Designing a minibinder against a Halobacteriales polyketide cyclase family protein

Our target was a Halobacteriales protein of the polyketide cyclase / dehydrase and lipid transport family, possibly a single domain of it.

Its sequence was: MRTVEVSRFVAAPPAAVGNAVTAESLVAFEGTFSVRDVEEREGEWLVAASARGLDASFRVTETDAGWRVEQAGGAGPFETLTTEVSWRAENEGARVTATSTVSLGLPIAAVTDRIAAWKRRGELERFLDALADAV

The site combined a helix bearing hydrophobic and charged side chains with neighboring loops and a little strand surface.

We started from this 66-residue minibinder: DKDIEILAFLLEDFDPDTDKELYDDIIKVIQYFIDKIEKSPKLMKKYRKELKILIAMRKKLIEKNQ

A model of the two together, with the target as the first chain:
Amino acid sequence: MRTVEVSRFVAAPPAAVGNAVTAESLVAFEGTFSVRDVEEREGEWLVAASARGLDASFRVTETDAGWRVEQAGGAGPFETLTTEVSWRAENEGARVTATSTVSLGLPIAAVTDRIAAWKRRGELERFLDALADAV
Amino acid sequence: DKDIEILAFLLEDFDPDTDKELYDDIIKVIQYFIDKIEKSPKLMKKYRKELKILIAMRKKLIEKNQ
Repeated sequence: MRTVEVSRFVAAPPAAVGNAVTAESLVAFEGTFSVRDVEEREGEWLVAASARGLDASFRVTETDAGWRVEQAGGAGPFETLTTEVSWRAENEGARVTATSTVSLGLPIAAVTDRIAAWKRRGELERFLDALADAV
Repeated sequence: DKDIEILAFLLEDFDPDTDKELYDDIIKVIQYFIDKIEKSPKLMKKYRKELKILIAMRKKLIEKNQ
């Protein structure tokens, strides 16, 4: 199991960041999965997505500091995937932080989880870049 | 079963120029899965696309590791 964290300054107030971060954008902005459907139910959103023949479902919930995204159990390429996105005011904009914990459940986990962590870092960087462009 | 699909998914857009420390380890993992697929005609037919991805990435990593 590996944890990756990235952060970026975004030249927009925290309220604008909050408007741009949605259950759909949390998945779509990473640039890996295309969102097919978003269903809201009792305190959470279920996001159905696909990439290059792989299907995944993500459970998205609001937190005090932002959002939490989890791959739904058995519904995607990871054994576990949890991402938390938060932001706070910084200067005249916002500091946005994304943290992801990942496990593949594959053989040679010391290496395969590092590959996953590398991929997650790139996906979180793309998310932050897309968020910065959307505000 | 899904192990092969998951690894090919992860490696399809892996940038080998980004993390040279992982090259030898990634090559070993790739070779492990190539060997697994090639030992089974059933897996060869089922995972032909994934096998091509694995072989292509292995070649790239070996070339850049030199």

All structures, and all judgments of whether binding rose, fell or held, were computed rather than measured. Each trial altered the best design so far, which I'll call the parent sequence.

The first trial was L7H+F14L. Binder Leu7, in the first helix, grazed target Leu106 and Ile115, while Phe14, in the following loop, rested on target Trp118. Once altered, the binder was predicted to grip more loosely than the parent sequence. His7 packed against target Leu106 and Leu14 still met Trp118, but the binder shifted position. Either substitution could have been responsible.

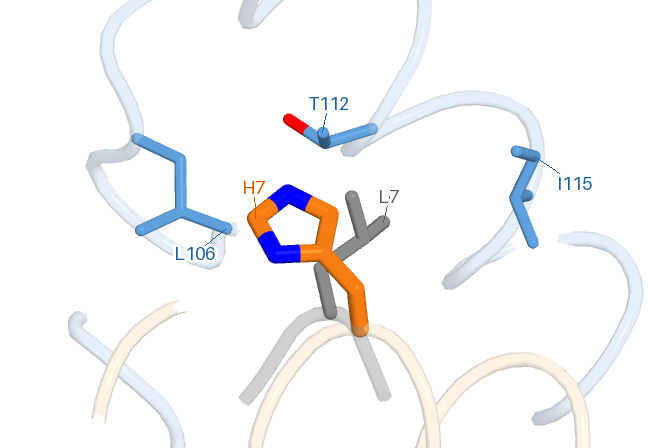
L7H is shown by target Leu106, Thr112 and Ile115, with the old side chain gray, the new one orange and target residues blue. The close-ups each come from a single predicted structure, whose polar contacts are dashed; the discussion ignores those that don't recur across predictions.

Next came F9Q+L22I. The binder's first-helix Phe9 lay among target Thr32, Phe33, Leu54, Pro77 and Lys119, and its second-helix Leu22 touched target Arg114. In the modelled complex, this change sharply reduced affinity. No reliable placement emerged. Trading a well-surrounded ring for a polar amide was a plausible cause, though the pair was tested together.

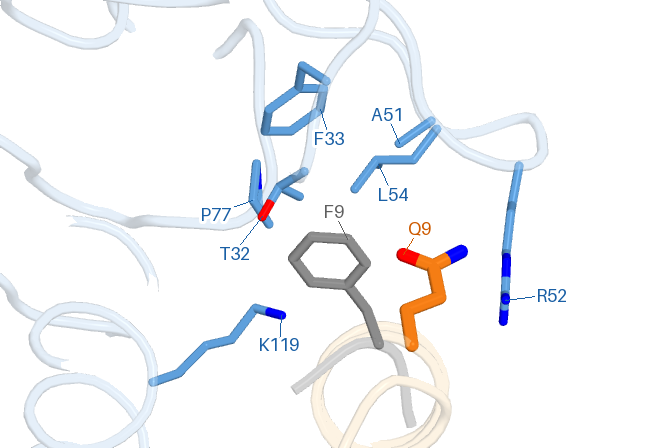
F9Q is shown with target Thr32, Phe33, Leu54, Pro77 and Lys119.

In D3K+D15M, the binder gave up aspartates touching target Leu106 and Trp118, respectively. With these substitutions in place, it appeared to underperform the parent sequence in predicted binding. Its position was too uncertain for contacts to explain why.

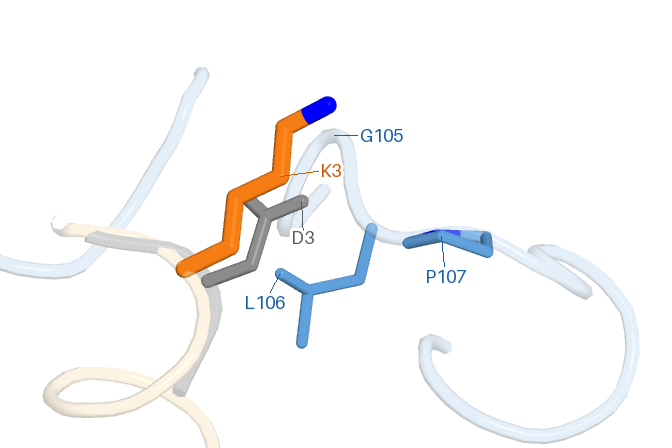
D3K is shown beside target Gly105, Leu106 and Pro107.

E12R+D19E replaced binder Glu12, which formed a salt bridge with target Arg52, and loop residue Asp19, which had no steady partner. The pair seemed to leave predicted affinity intact. Arg12 put like charges together at target Arg52 but kept its packing, and Glu19 reached target Trp118. Perhaps the bridge mattered little, or the effects cancelled.

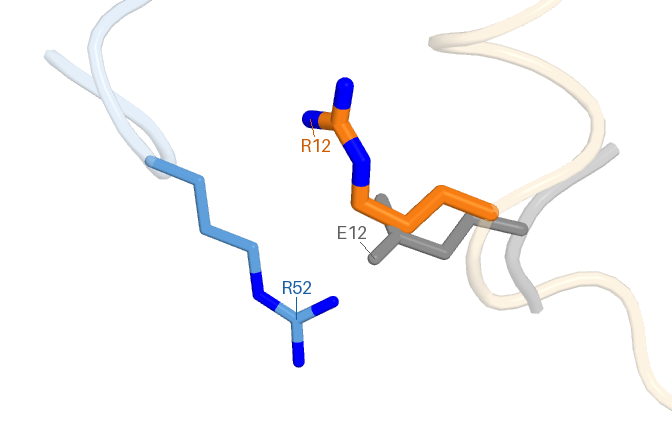
E12R is shown beside target Arg52.

E5D+D15E shortened binder Glu5, which brushed target Leu54, and lengthened Asp15, which lay against target Trp118. The computed interface was likely on a par with that of the parent sequence, still our starting design. Asp5 and Glu15 only skimmed those partners, and contacts gained and lost elsewhere may have balanced.

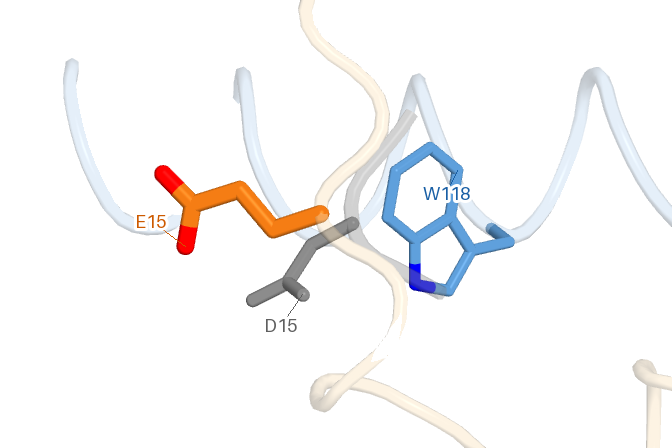
D15E is shown beside target Trp118.

Then came K2R+L22I. Binder Lys2 had no lasting contact, and Leu22 leaned on target Arg114. Once both were replaced, the binder was predicted to grip far more tightly, and this became the parent sequence. Arg2 hydrogen-bonded to the backbone of target Gly76, while Ile22 settled against target Ile115 and Trp118. Arginine suits a backbone carbonyl, and isoleucine suits hydrophobic neighbors, so both could have helped. The result also cast suspicion on F9Q in the earlier pairing with L22I.

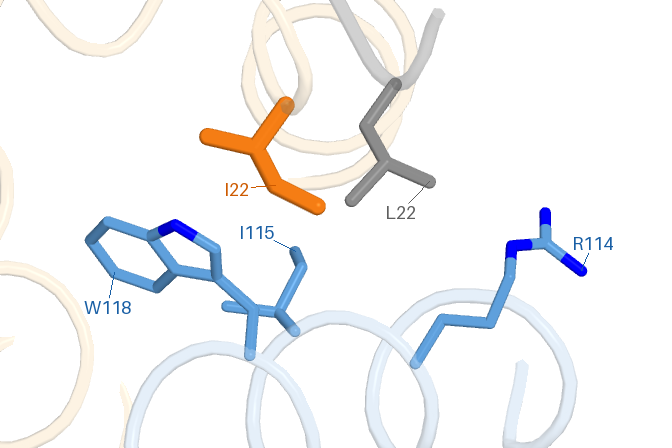
L22I is shown with target Arg114, Ile115 and Trp118.

D3M+I6W altered the first helix, where binder Asp3 touched target Leu106 and Ile6 touched target Pro77, Leu104 and Leu106. For the modelled complex, this was a strongly affinity-reducing change. Met3 kept its partner, but Trp6 lost Leu106, and binder Phe9, Leu10 and Asp13 also lost contacts. The bulky indole may have disturbed the helix's seating, although Met3 could not be excluded.

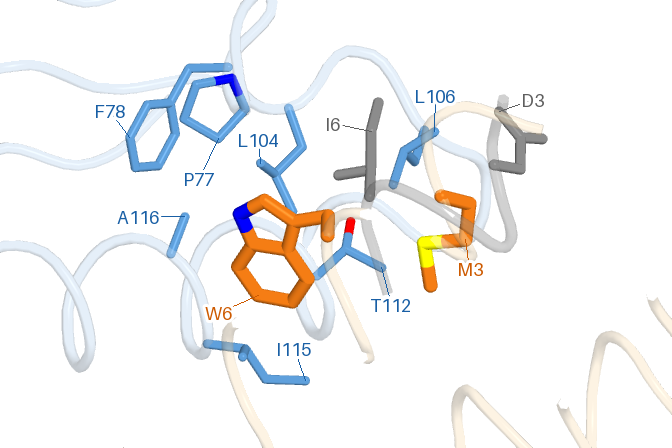
D3M+I6W is shown with target residues including Pro77, Leu104 and Leu106.

I26L+Y32V took us to the second helix, where binder Ile26 met target Ile115 and Tyr32 covered target Pro107 and Ile108. With both in place, predicted binding fell far short of the parent sequence's. Leu26 still met Ile115, whereas Val32 scarcely reached Ile108. Valine was probably too short to cover that loop, though neither substitution was tested alone.

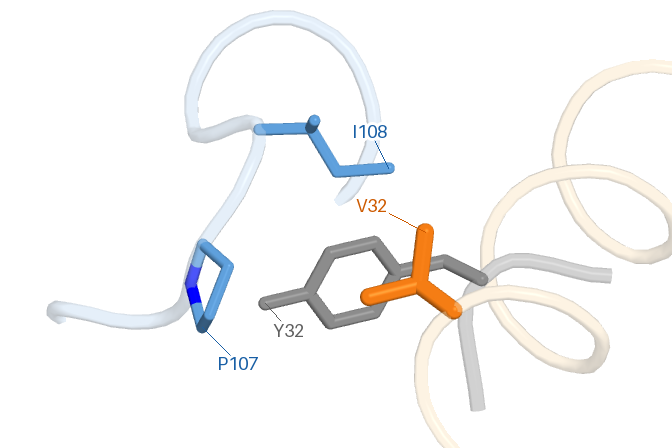
Y32V is shown beside target Pro107 and Ile108.

F14I removed the binder's aromatic ring beside target Trp118. It seemed to diminish predicted affinity greatly. Ile14 still touched the tryptophan, but binder Glu21 no longer did, and binder Asp13 lost its salt bridge to target Arg126. A flat ring may have supported this region better than a branched side chain could.

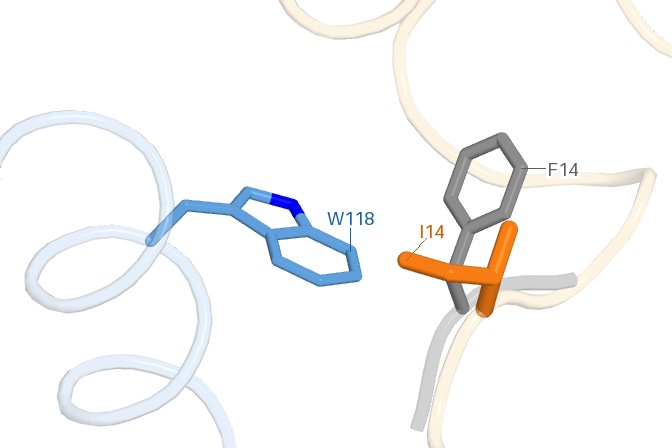
F14I is shown beside target Trp118.

K28I replaced a second-helix lysine that lay on target Val111, near the positive charge of target Arg114. The computed interface was likely better than that of the parent sequence, and the substitution was carried forward. Ile28 kept the Val111 contact, presumably offering hydrophobic packing without the charge repulsion.

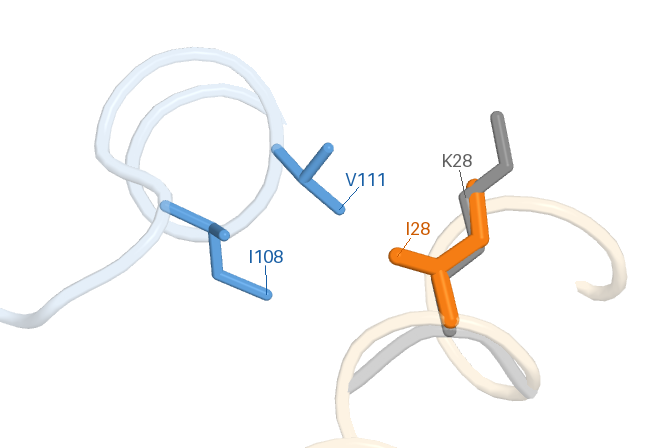
K28I is shown with target Ile108 and Val111.

E12D shortened the binder glutamate that paired with target Arg52. Once this was done, the binder was expected to grip about as tightly as the parent sequence, which stayed unchanged. Asp12 touched Arg52 without the salt bridge, again suggesting that the bridge contributed little.

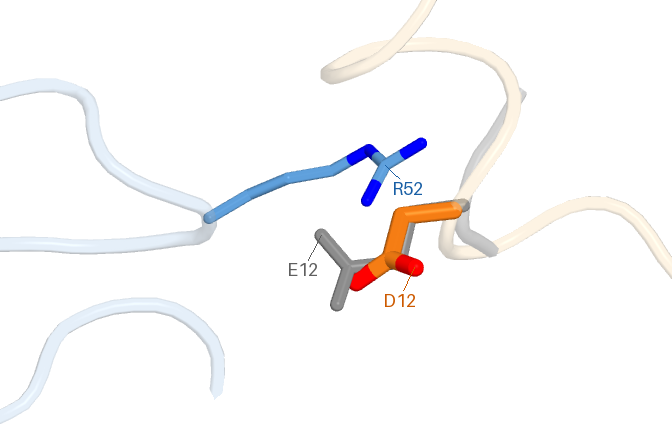
E12D is shown beside target Arg52.

F14Y added a hydroxyl to the binder ring resting on target Trp118. In the modelled complex, this reduced affinity. Tyr14 kept that contact, but binder Asp13 lost its packing against target Trp118 and Lys119. Aromatic character was apparently not enough, and the hydroxyl may have unsettled the local fit.

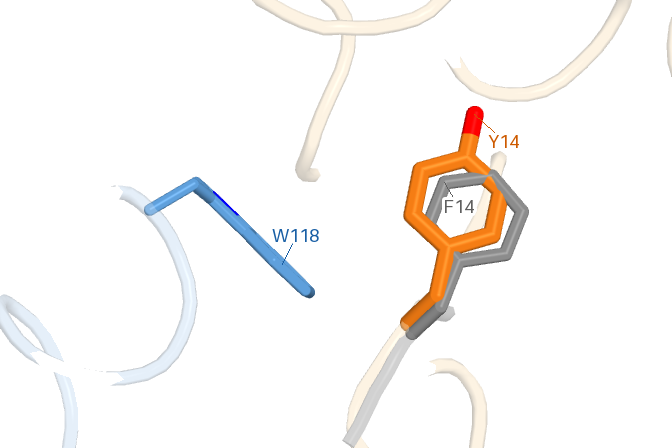
F14Y is shown beside target Trp118.

E21L replaced a second-helix glutamate that also lay against target Trp118. With leucine in place, the binder appeared to trail the parent sequence badly in predicted binding. Leu21 found no steady partner, and binder Asp13 and Asp25 lost packing too. The position may have needed glutamate's reach or polarity.

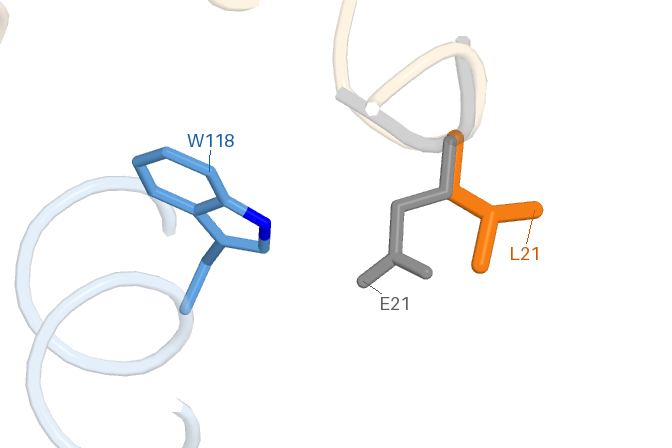
E21L is shown beside target Trp118.

K52E reversed a charge in the binder's third helix, where Lys52 had no stable target contact. It seemed to preserve predicted affinity and was not adopted. Glu52 made no stable contact either, which probably explained the indifference.

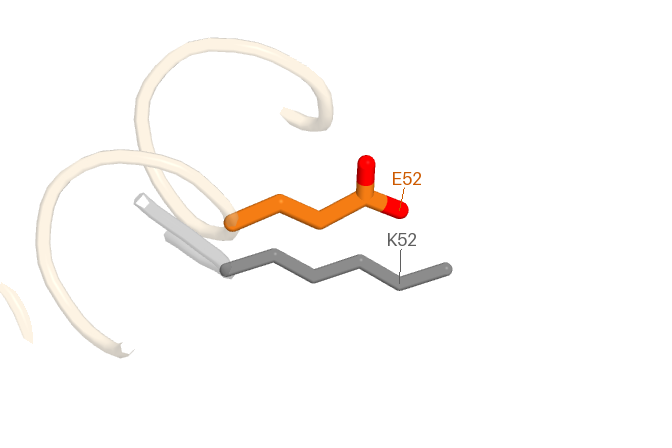
K52E is shown with no target residue close enough to draw.

In L7F+E12D, binder Leu7 had no steady hold on the target, while Glu12 bridged to target Arg52. The computed interface likely surpassed that of the parent sequence, and both substitutions were kept. Asp12 retained the salt bridge this time, and Phe7 made no steady target contact. Since E12D alone had been neutral, the gain pointed to Phe7, by itself or with Asp12, but the contacts did not explain it.

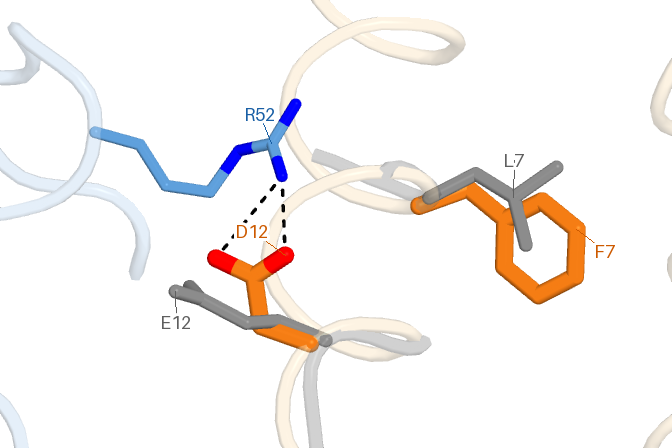
L7F+E12D is shown with target Arg52.

I26V+K52E trimmed binder Ile26, which touched target Ile115, and again changed the noncontacting Lys52. Once both were made, the predicted grip was about that of the parent sequence, and neither was kept. Val26 still reached Ile115, although binder Ile22 no longer did. The smaller side chain apparently sufficed.

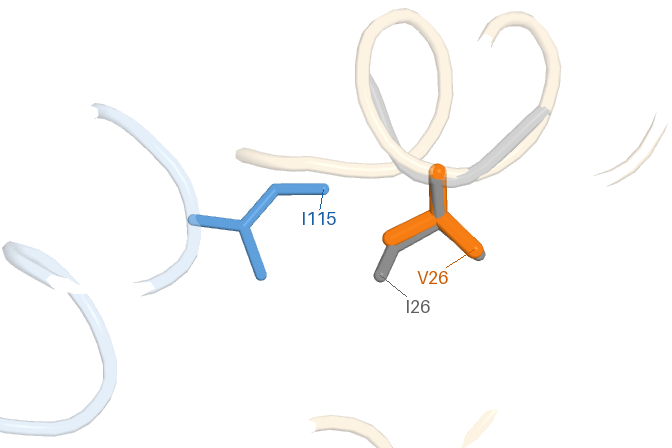
I26V is shown beside target Ile115.

E5D+I26V combined the same trimming beside target Ile115 with a change at binder Glu5, now without a steady partner. For the modelled complex, this was affinity-neutral, and the parent sequence stood. Asp5 grazed target Leu54 and Val26 held Ile115. Binder Glu21 lost a hydrogen bond to target Trp118, suggesting that this bond was dispensable.

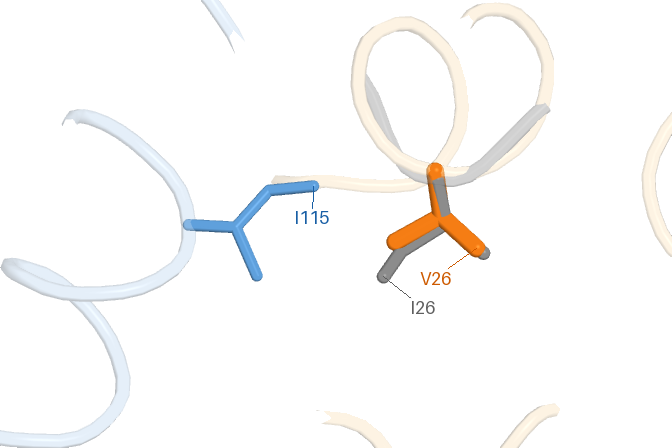
I26V is shown with target Ile115.

The best design overall carried K2R+L7F+E12D+L22I+K28I. It was predicted to bind far better than the starting design, with a confidently modelled interface.

Its sequence was: DRDIEIFAFLLDDFDPDTDKEIYDDIIIVIQYFIDKIEKSPKLMKKYRKELKILIAMRKKLIEKNQ

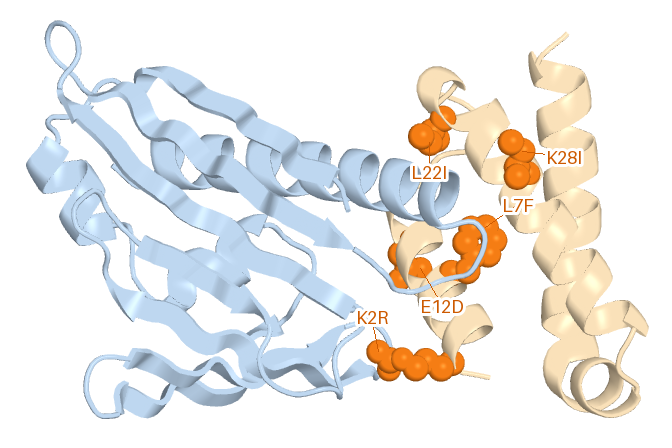
The final complex is shown with the target pale blue, the binder pale orange and side chains that differ from the start as orange spheres.

So what did this target want? Along the binder's first helix, the predictions favored a design with Arg2 reaching the target's Gly76 backbone, Ile6 against target Pro77 and Leu106, and Phe9 among target Phe33, Leu54, Pro77 and Phe78. Binder Leu10 added hydrophobic packing, and Asp13 paired with target Lys119 and Arg126, though neither was varied. Phe7 was favored without an evident contact.

Around target Trp118, the predictions favored binder Phe14, Glu21 and Ile22. Further along, branched hydrophobic residues at binder positions 26, 28 and 29 covered target Val111 and Ile115, and binder Tyr32 covered target Pro107 and Ile108. Binder positions 5, 12 and 52 tolerated what was tried.

The predictions argued against replacing binder Phe14, even with tyrosine, against leucine at 21, and against lysine at 28 near target Arg114. More tentatively, because these came in pairs, they discouraged replacing Asp3 or giving the binder a bulky residue at 6, a polar one at 9 or a short one at 32.